Varying a helical minibinder against the phenylalanine--tRNA ligase alpha subunit

The surface covered by this binder lay on the alpha subunit of phenylalanine--tRNA ligase from Pseudomonadota. It consisted of helices and a short loop, with nonpolar side chains set among arginines, lysines and uncharged polar residues. The binder, an 83-residue miniprotein, met it mainly through its first two helices. All structures and effects described here were computed, and none was confirmed by experiment.

Target sequence: MSQLAELVASATAAIDGATDIAALDAVRVEYLGKKGHLTLQMTTLRELPAEERPAAGAVINEAKQQVTERLNARKDALEAAVLNARLAEETIDVSLPGRRIENGGLHPVTRTHGSH

Starting binder sequence: SMPEMLARLKNQLLGGLYSRQVELIERLRRRPDELGEAENTAASNELGRLNVRAVRLVKAAQSMDEARAIFRDGVAKMDAVAA

Backbone model:
């Protein structure tokens, strides 16, 4: 497996393993930032004969785009999970009639799974 | 022949696009970190996206004038990102 393929696999694993936006942001910086591993792969083109540089550069730039797309998809998923958790928390707070959680006997539980 | 001259020009322009991308990456690396990491990452990624697009358009060009215009536009867009 080439070094670029190994870097893409590492980036992919790190993206998939990130459990919150802060962790994902650290992955973005590590691989795609201005000093990121994939970004710096472009500078290795100077070590190649000039006629080989366009093909190698295309592969590296396409790898960066693939990783970026996966990272953005993961970010969207994490943001959706955060929103869903906040909506669930707000639903509990708003359901004062279902104050079984408080055990103060104020209201019966009002639970709606699949809120519409 | 004209087809051979166009292909040779395309190879030269492709080499130029990648050389410019490397130069701009090196400029971004040398900047003070006055901008946030998110902004620096976005600039680096946009350079790559612009270069991939410009490379594809140069490859598809049907004339030397078209290829040169695509090259100039691609370089200008990349320069603006790293300005």

Each mutant was made from the running best, initially the starting binder, and compared with it. The first carried Q21->D in helix 1, where the glutamine lay against target M42 and hydrogen bonded to target N61. Predicted binding was reduced, and the mutant could not be placed reliably on the target. Aspartate is shorter, charged and unable to donate a side-chain hydrogen bond, so it probably suited neither partner as well.

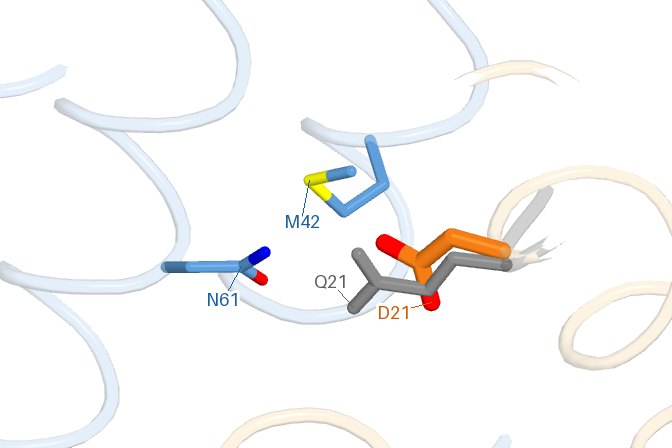
Q21->D laid onto the earlier pose, with the old side chain in gray, the new one in orange, and target M42 and N61 in blue. Dashes in these pictures mark polar contacts in a single prediction; only those that persist from model to model count as bonds in the text.

R31->E reversed a charge in the loop after helix 1, at a residue whose backbone hydrogen bonded to target K34. Predicted binding was essentially unchanged. The glutamate kept that bond, which needs no particular side chain, although several other contacts shifted.

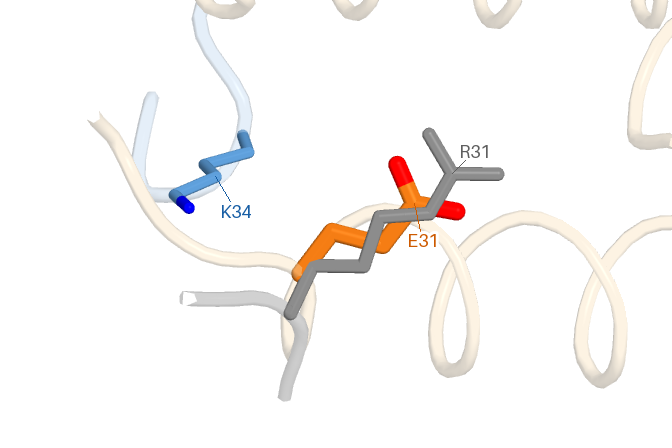
R31->E beside target K34.

In helix 2, T41->W enlarged a residue that rested on target R28 and G33. The mutation made little difference to predicted binding. The tryptophan touched target R28, L32 and L71, but binder I25 and R29 lost their packing on target T39 and L40, so gains and losses may have cancelled.

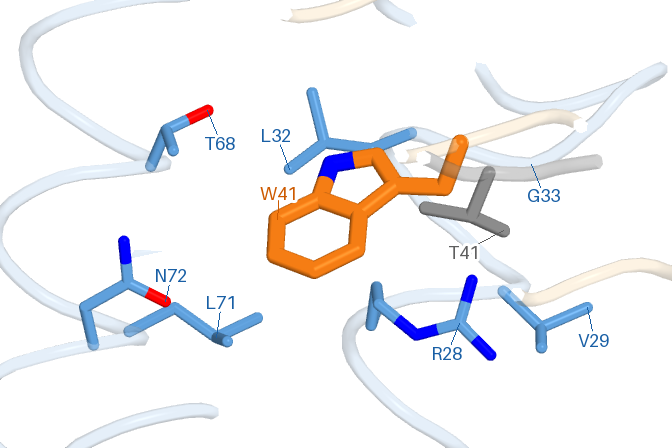
T41->W with target residues including R28, L32, G33 and L71.

R56->Q removed a charge from a helix 2 position with no lasting target contact. Predicted binding stayed about level. The glutamine found no steady partner either, which likely explained the indifference.

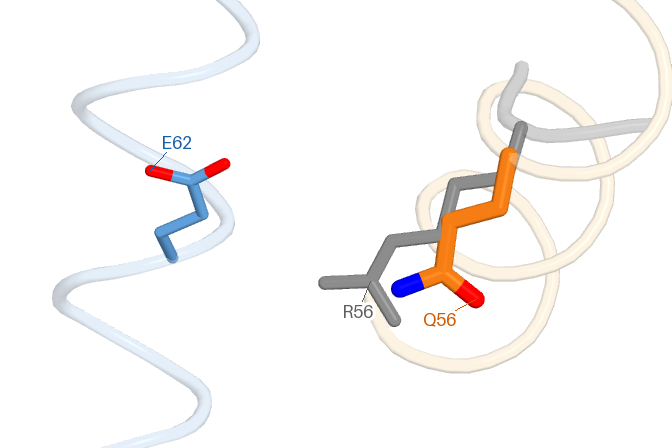
R56->Q shown with target E62.

Binder L14, in helix 1, leaned on target P54, and L14->F made it aromatic. This was expected neither to help nor to hurt. Phenylalanine met the same proline and added nothing, suggesting that either nonpolar group could cover it.

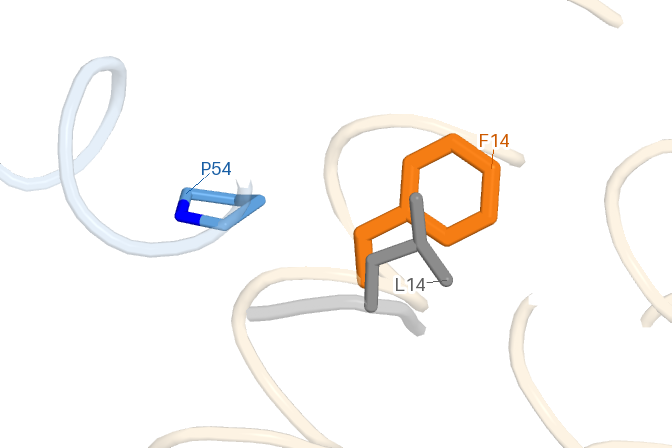
L14->F next to target P54.

Y18->F removed the hydroxyl from a helix 1 tyrosine that contacted target M42, L45, P54, G57 and A58 and hydrogen bonded to the A58 backbone. Predicted binding held steady. The ring kept most of its neighbours and also met target R53, so the lost hydrogen bond appeared dispensable.

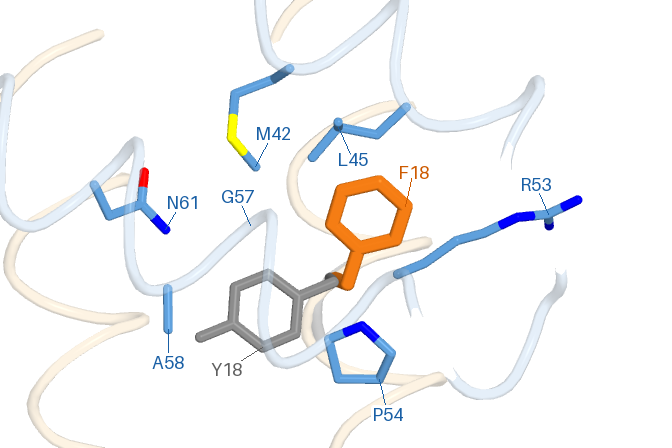
Y18->F among target M42, L45, R53, P54, G57, A58 and N61.

Near the end of helix 1, L28->K replaced a leucine whose backbone hydrogen bonded to target K34. The change was expected to hurt, and no dependable arrangement of the complex emerged. A backbone contact alone did not explain this. The new charge may have repelled target K34, or the leucine may have supported the binder's own fold.

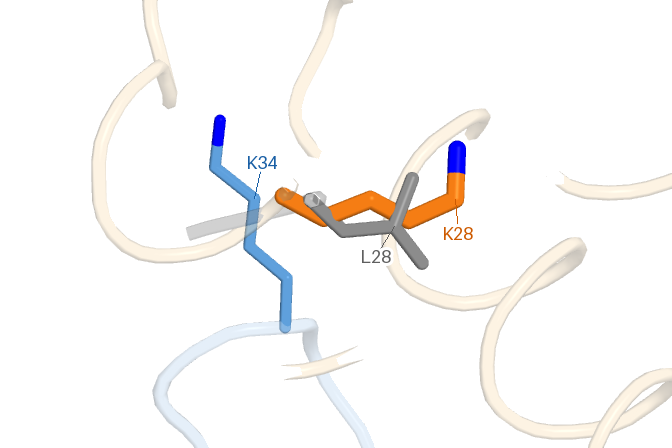
L28->K superimposed on the earlier pose, with target K34.

G15->S added a small side chain in helix 1, where glycine only grazed target P54. Predicted binding improved. The serine fitted against target A50 and P54 and hydrogen bonded to the A50 backbone, while binder S19 gained a hydrogen bond to target R53. Serine probably filled a small gap, and replacing the flexible glycine may also have steadied the helix. This mutant became the running best.

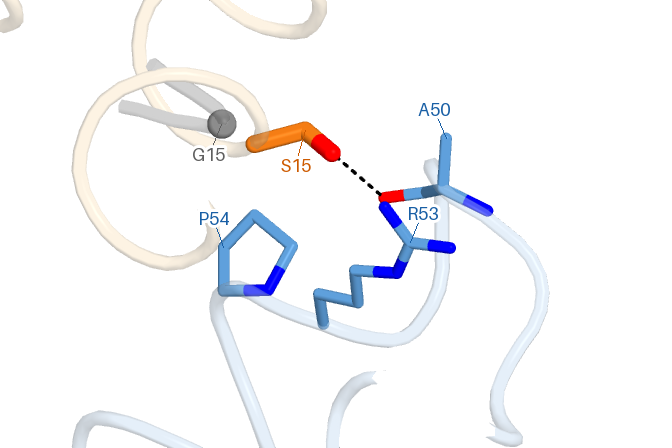
G15->S with target A50, R53 and P54.

With S15 in place, N11->S shortened a helix 1 residue that brushed target P54. There was no appreciable change in predicted binding. The serine made no persistent contact, and the asparagine had apparently contributed little.

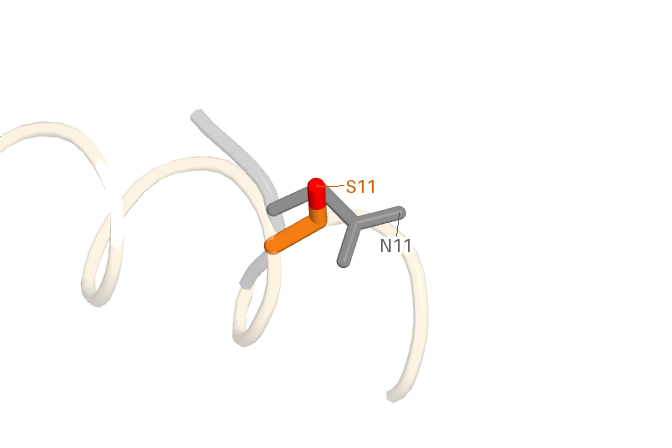
N11->S, with no target residue close enough to be drawn.

Q21->L put a nonpolar side chain in place of the glutamine that touched target M42 and bonded to target N61. Predicted binding was greatly reduced, leaving the binder's placement uncertain. Leucine could in principle pack against methionine but offers no side-chain hydrogen bond. Together with the aspartate result, this pointed to a need for glutamine's reach and neutral amide.

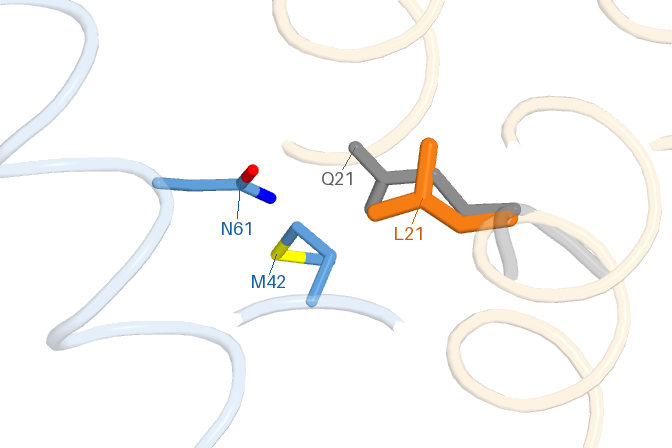
Q21->L laid onto the earlier pose beside target M42 and N61.

R31->W brought a bulky ring to the loop position whose main chain bonded to target K34. Predicted binding remained much the same. The bond survived, as it had with glutamate, supporting the view that the side chain here mattered little.

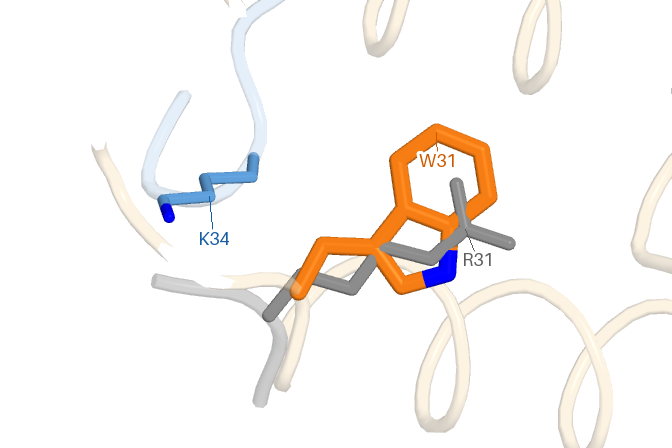
R31->W near target K34.

Y18->T removed the aromatic ring, which in the running best lay over target L45, P54, G57 and A58. The effect on predicted binding was negligible. Threonine reached only target R53 and P54, and binder S15 lost its packing on target A50 while S19 lost its bond to R53. The contacts did not explain why these losses were tolerated, but a ring was evidently not required.

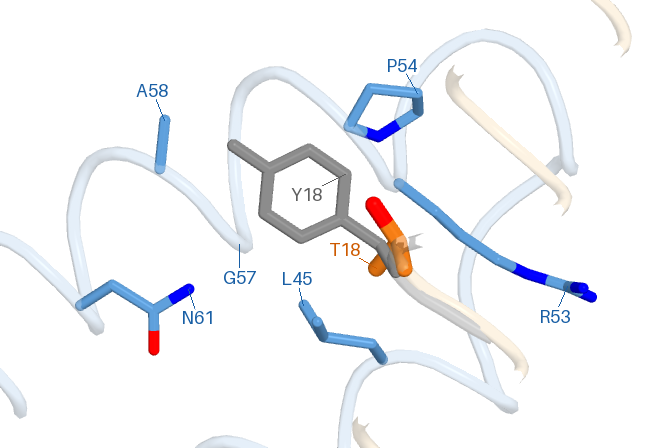
Y18->T with target L45, R53, P54, G57, A58 and N61.

One turn along helix 1, V22->Y enlarged a valine nestled among target M42, T43, L45 and R46. This was expected to hurt severely, and the modelled complex was unreliable. A site that enclosed a compact valine probably had no room for a tyrosine ring.

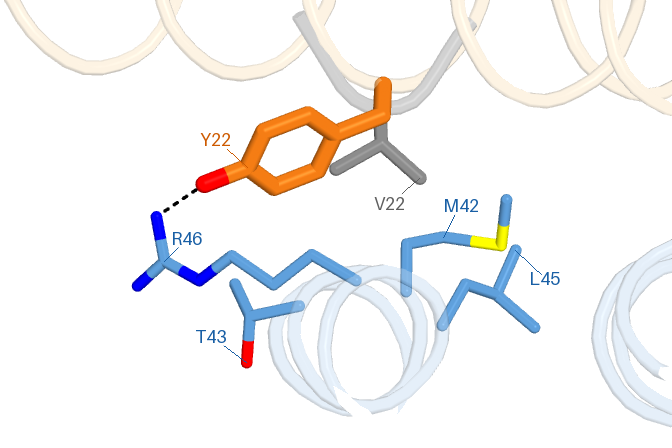
V22->Y amid target M42, T43, L45 and R46.

I25->Q introduced a polar group where a helix 1 isoleucine pressed on target M42. Predicted binding fell sharply, with no trustworthy pose from which to read new contacts. The likely cost was trading nonpolar packing on the methionine for an amide that needs water or a hydrogen-bond partner.

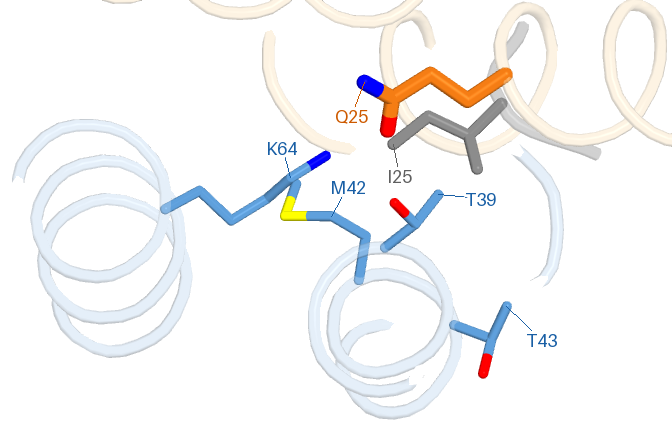
I25->Q with target T39, M42, T43 and K64.

Early in helix 2, E37->F replaced a glutamate that lay against target V29. Predicted binding was much reduced, and the binder took up no well-defined position. The valine contact alone did not account for this. An acidic side chain may have suited the neighbourhood of target R28 and K34, or the rigid ring may have been too bulky.

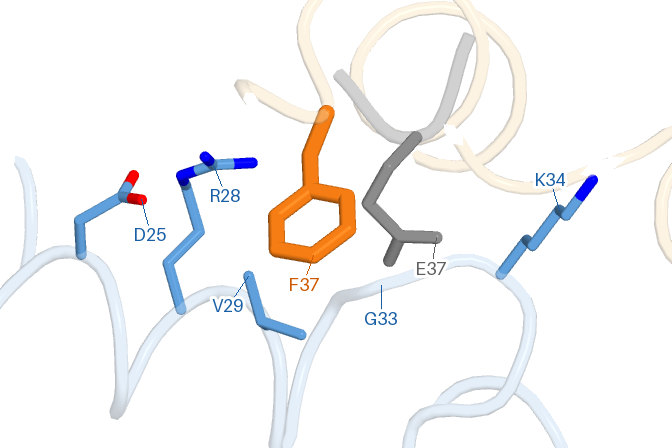
E37->F with target D25, R28, V29, G33 and K34.

Y18->R placed a positive charge where the tyrosine covered target L45, P54, G57 and A58. The mutation was expected to hurt badly, and no convincing binding geometry was found. Since phenylalanine and threonine had both been tolerated, losing the tyrosine was an unlikely cause. More plausibly, a long cation fitted poorly on a nonpolar patch next to target R53.

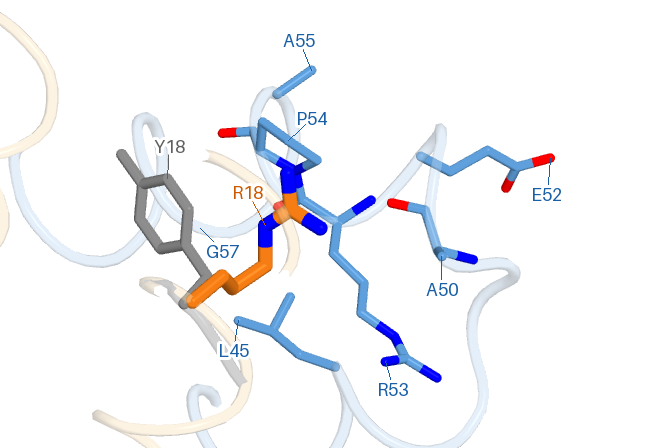
Y18->R overlaid on the earlier pose, with target residues including L45, R53, P54 and G57.

In helix 2, V52->T exchanged a methyl group for a hydroxyl on a residue that only skimmed target Q65. Predicted binding improved greatly. The threonine still made only glancing contact with Q65, and the differences appeared far away. The backbones of binder L35 and E37 gained hydrogen bonds to target K34 and R28, respectively, and E37 also bonded to the K34 backbone. Binder R31 and D33 released target K34, and binder R29 left target L40. The binder may have settled differently against the target's loop, although the local contacts did not show why. T52 joined S15 in the running best.

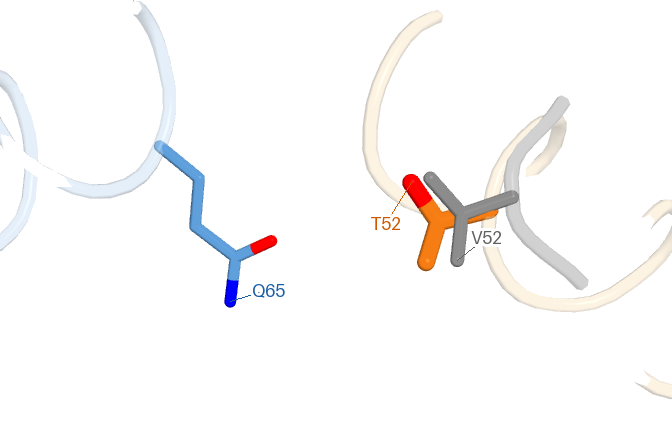
V52->T beside target Q65.

L35->K altered the loop residue whose backbone now bonded to target K34. Predicted binding was reduced. The lysine had no steady target contact, binder E37 stopped packing on target K34, and binder T41 lost a hydrogen bond to the backbone of target L32. Binder R29, R31 and D33 resumed their former contacts. A positive charge near target K34 may have disfavoured the newer loop arrangement, and L35 was retained.

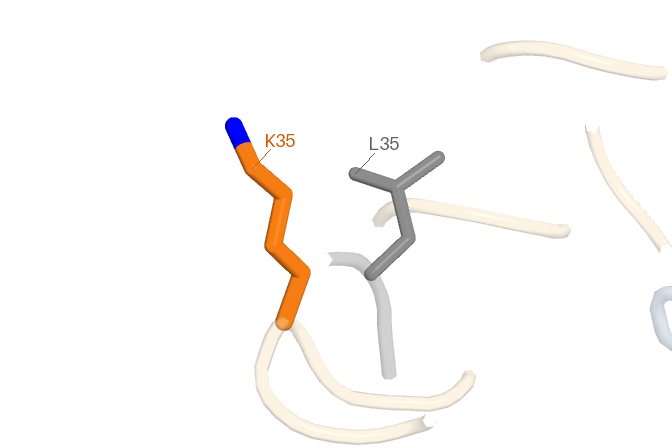
L35->K, with no target residue near enough to appear.

N40->F put an aromatic ring in helix 2, where asparagine touched target K34. The result was a large improvement in predicted binding. The phenylalanine spread across target G33, K34 and T39. Glycine leaves the backbone exposed and lysine has a long hydrocarbon stem, so the flat ring probably covered surface that the small amide could not. This mutation was kept.

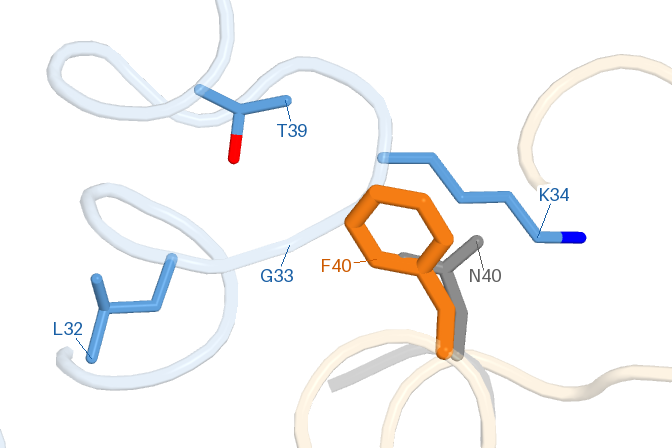
N40->F with target L32, G33, K34 and T39.

The best design overall carried G15->S/N40->F/V52->T. Its predicted binding was greatly improved over the start, and its interface was modelled with confidence.

Final binder sequence: SMPEMLARLKNQLLSGLYSRQVELIERLRRRPDELGEAEFTAASNELGRLNTRAVRLVKAAQSMDEARAIFRDGVAKMDAVAA

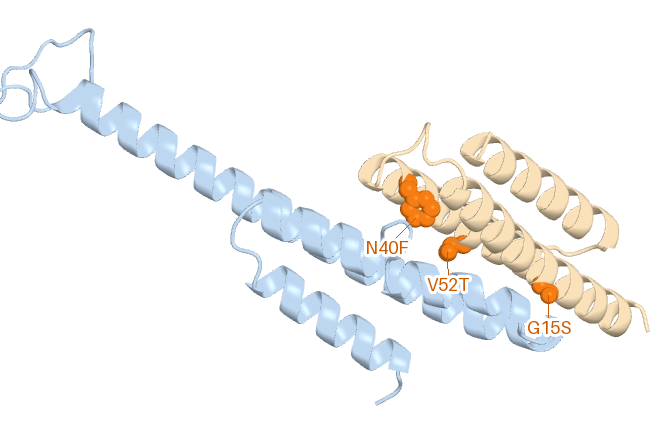
The whole final complex, with the target in pale blue, the binder in pale orange and the side chains that differ from the start as orange spheres.

Taken together, the predictions favoured a binder whose first helix fitted closely around target M42, with a compact nonpolar V22, a nonpolar I25, and a glutamine at 21 to reach target N61. They preferred serine to glycine at binder position 15, against target A50 and P54. Around the target's G33 and K34 loop, they favoured an aromatic ring at binder position 40, glutamate at 37 and leucine at 35. Threonine was preferred to valine at 52, apparently for indirect reasons. Binder positions 11, 14, 31, 41 and 56 accepted the replacements tried, and position 18 accepted uncharged side chains of quite different sizes.

The changes to avoid, according to the same predictions, were a large ring at binder position 22 or 37, a polar group at 25, an acidic or purely nonpolar replacement at 21, and a positive charge at 18, 28 or 35, where the target already presented R53 or K34.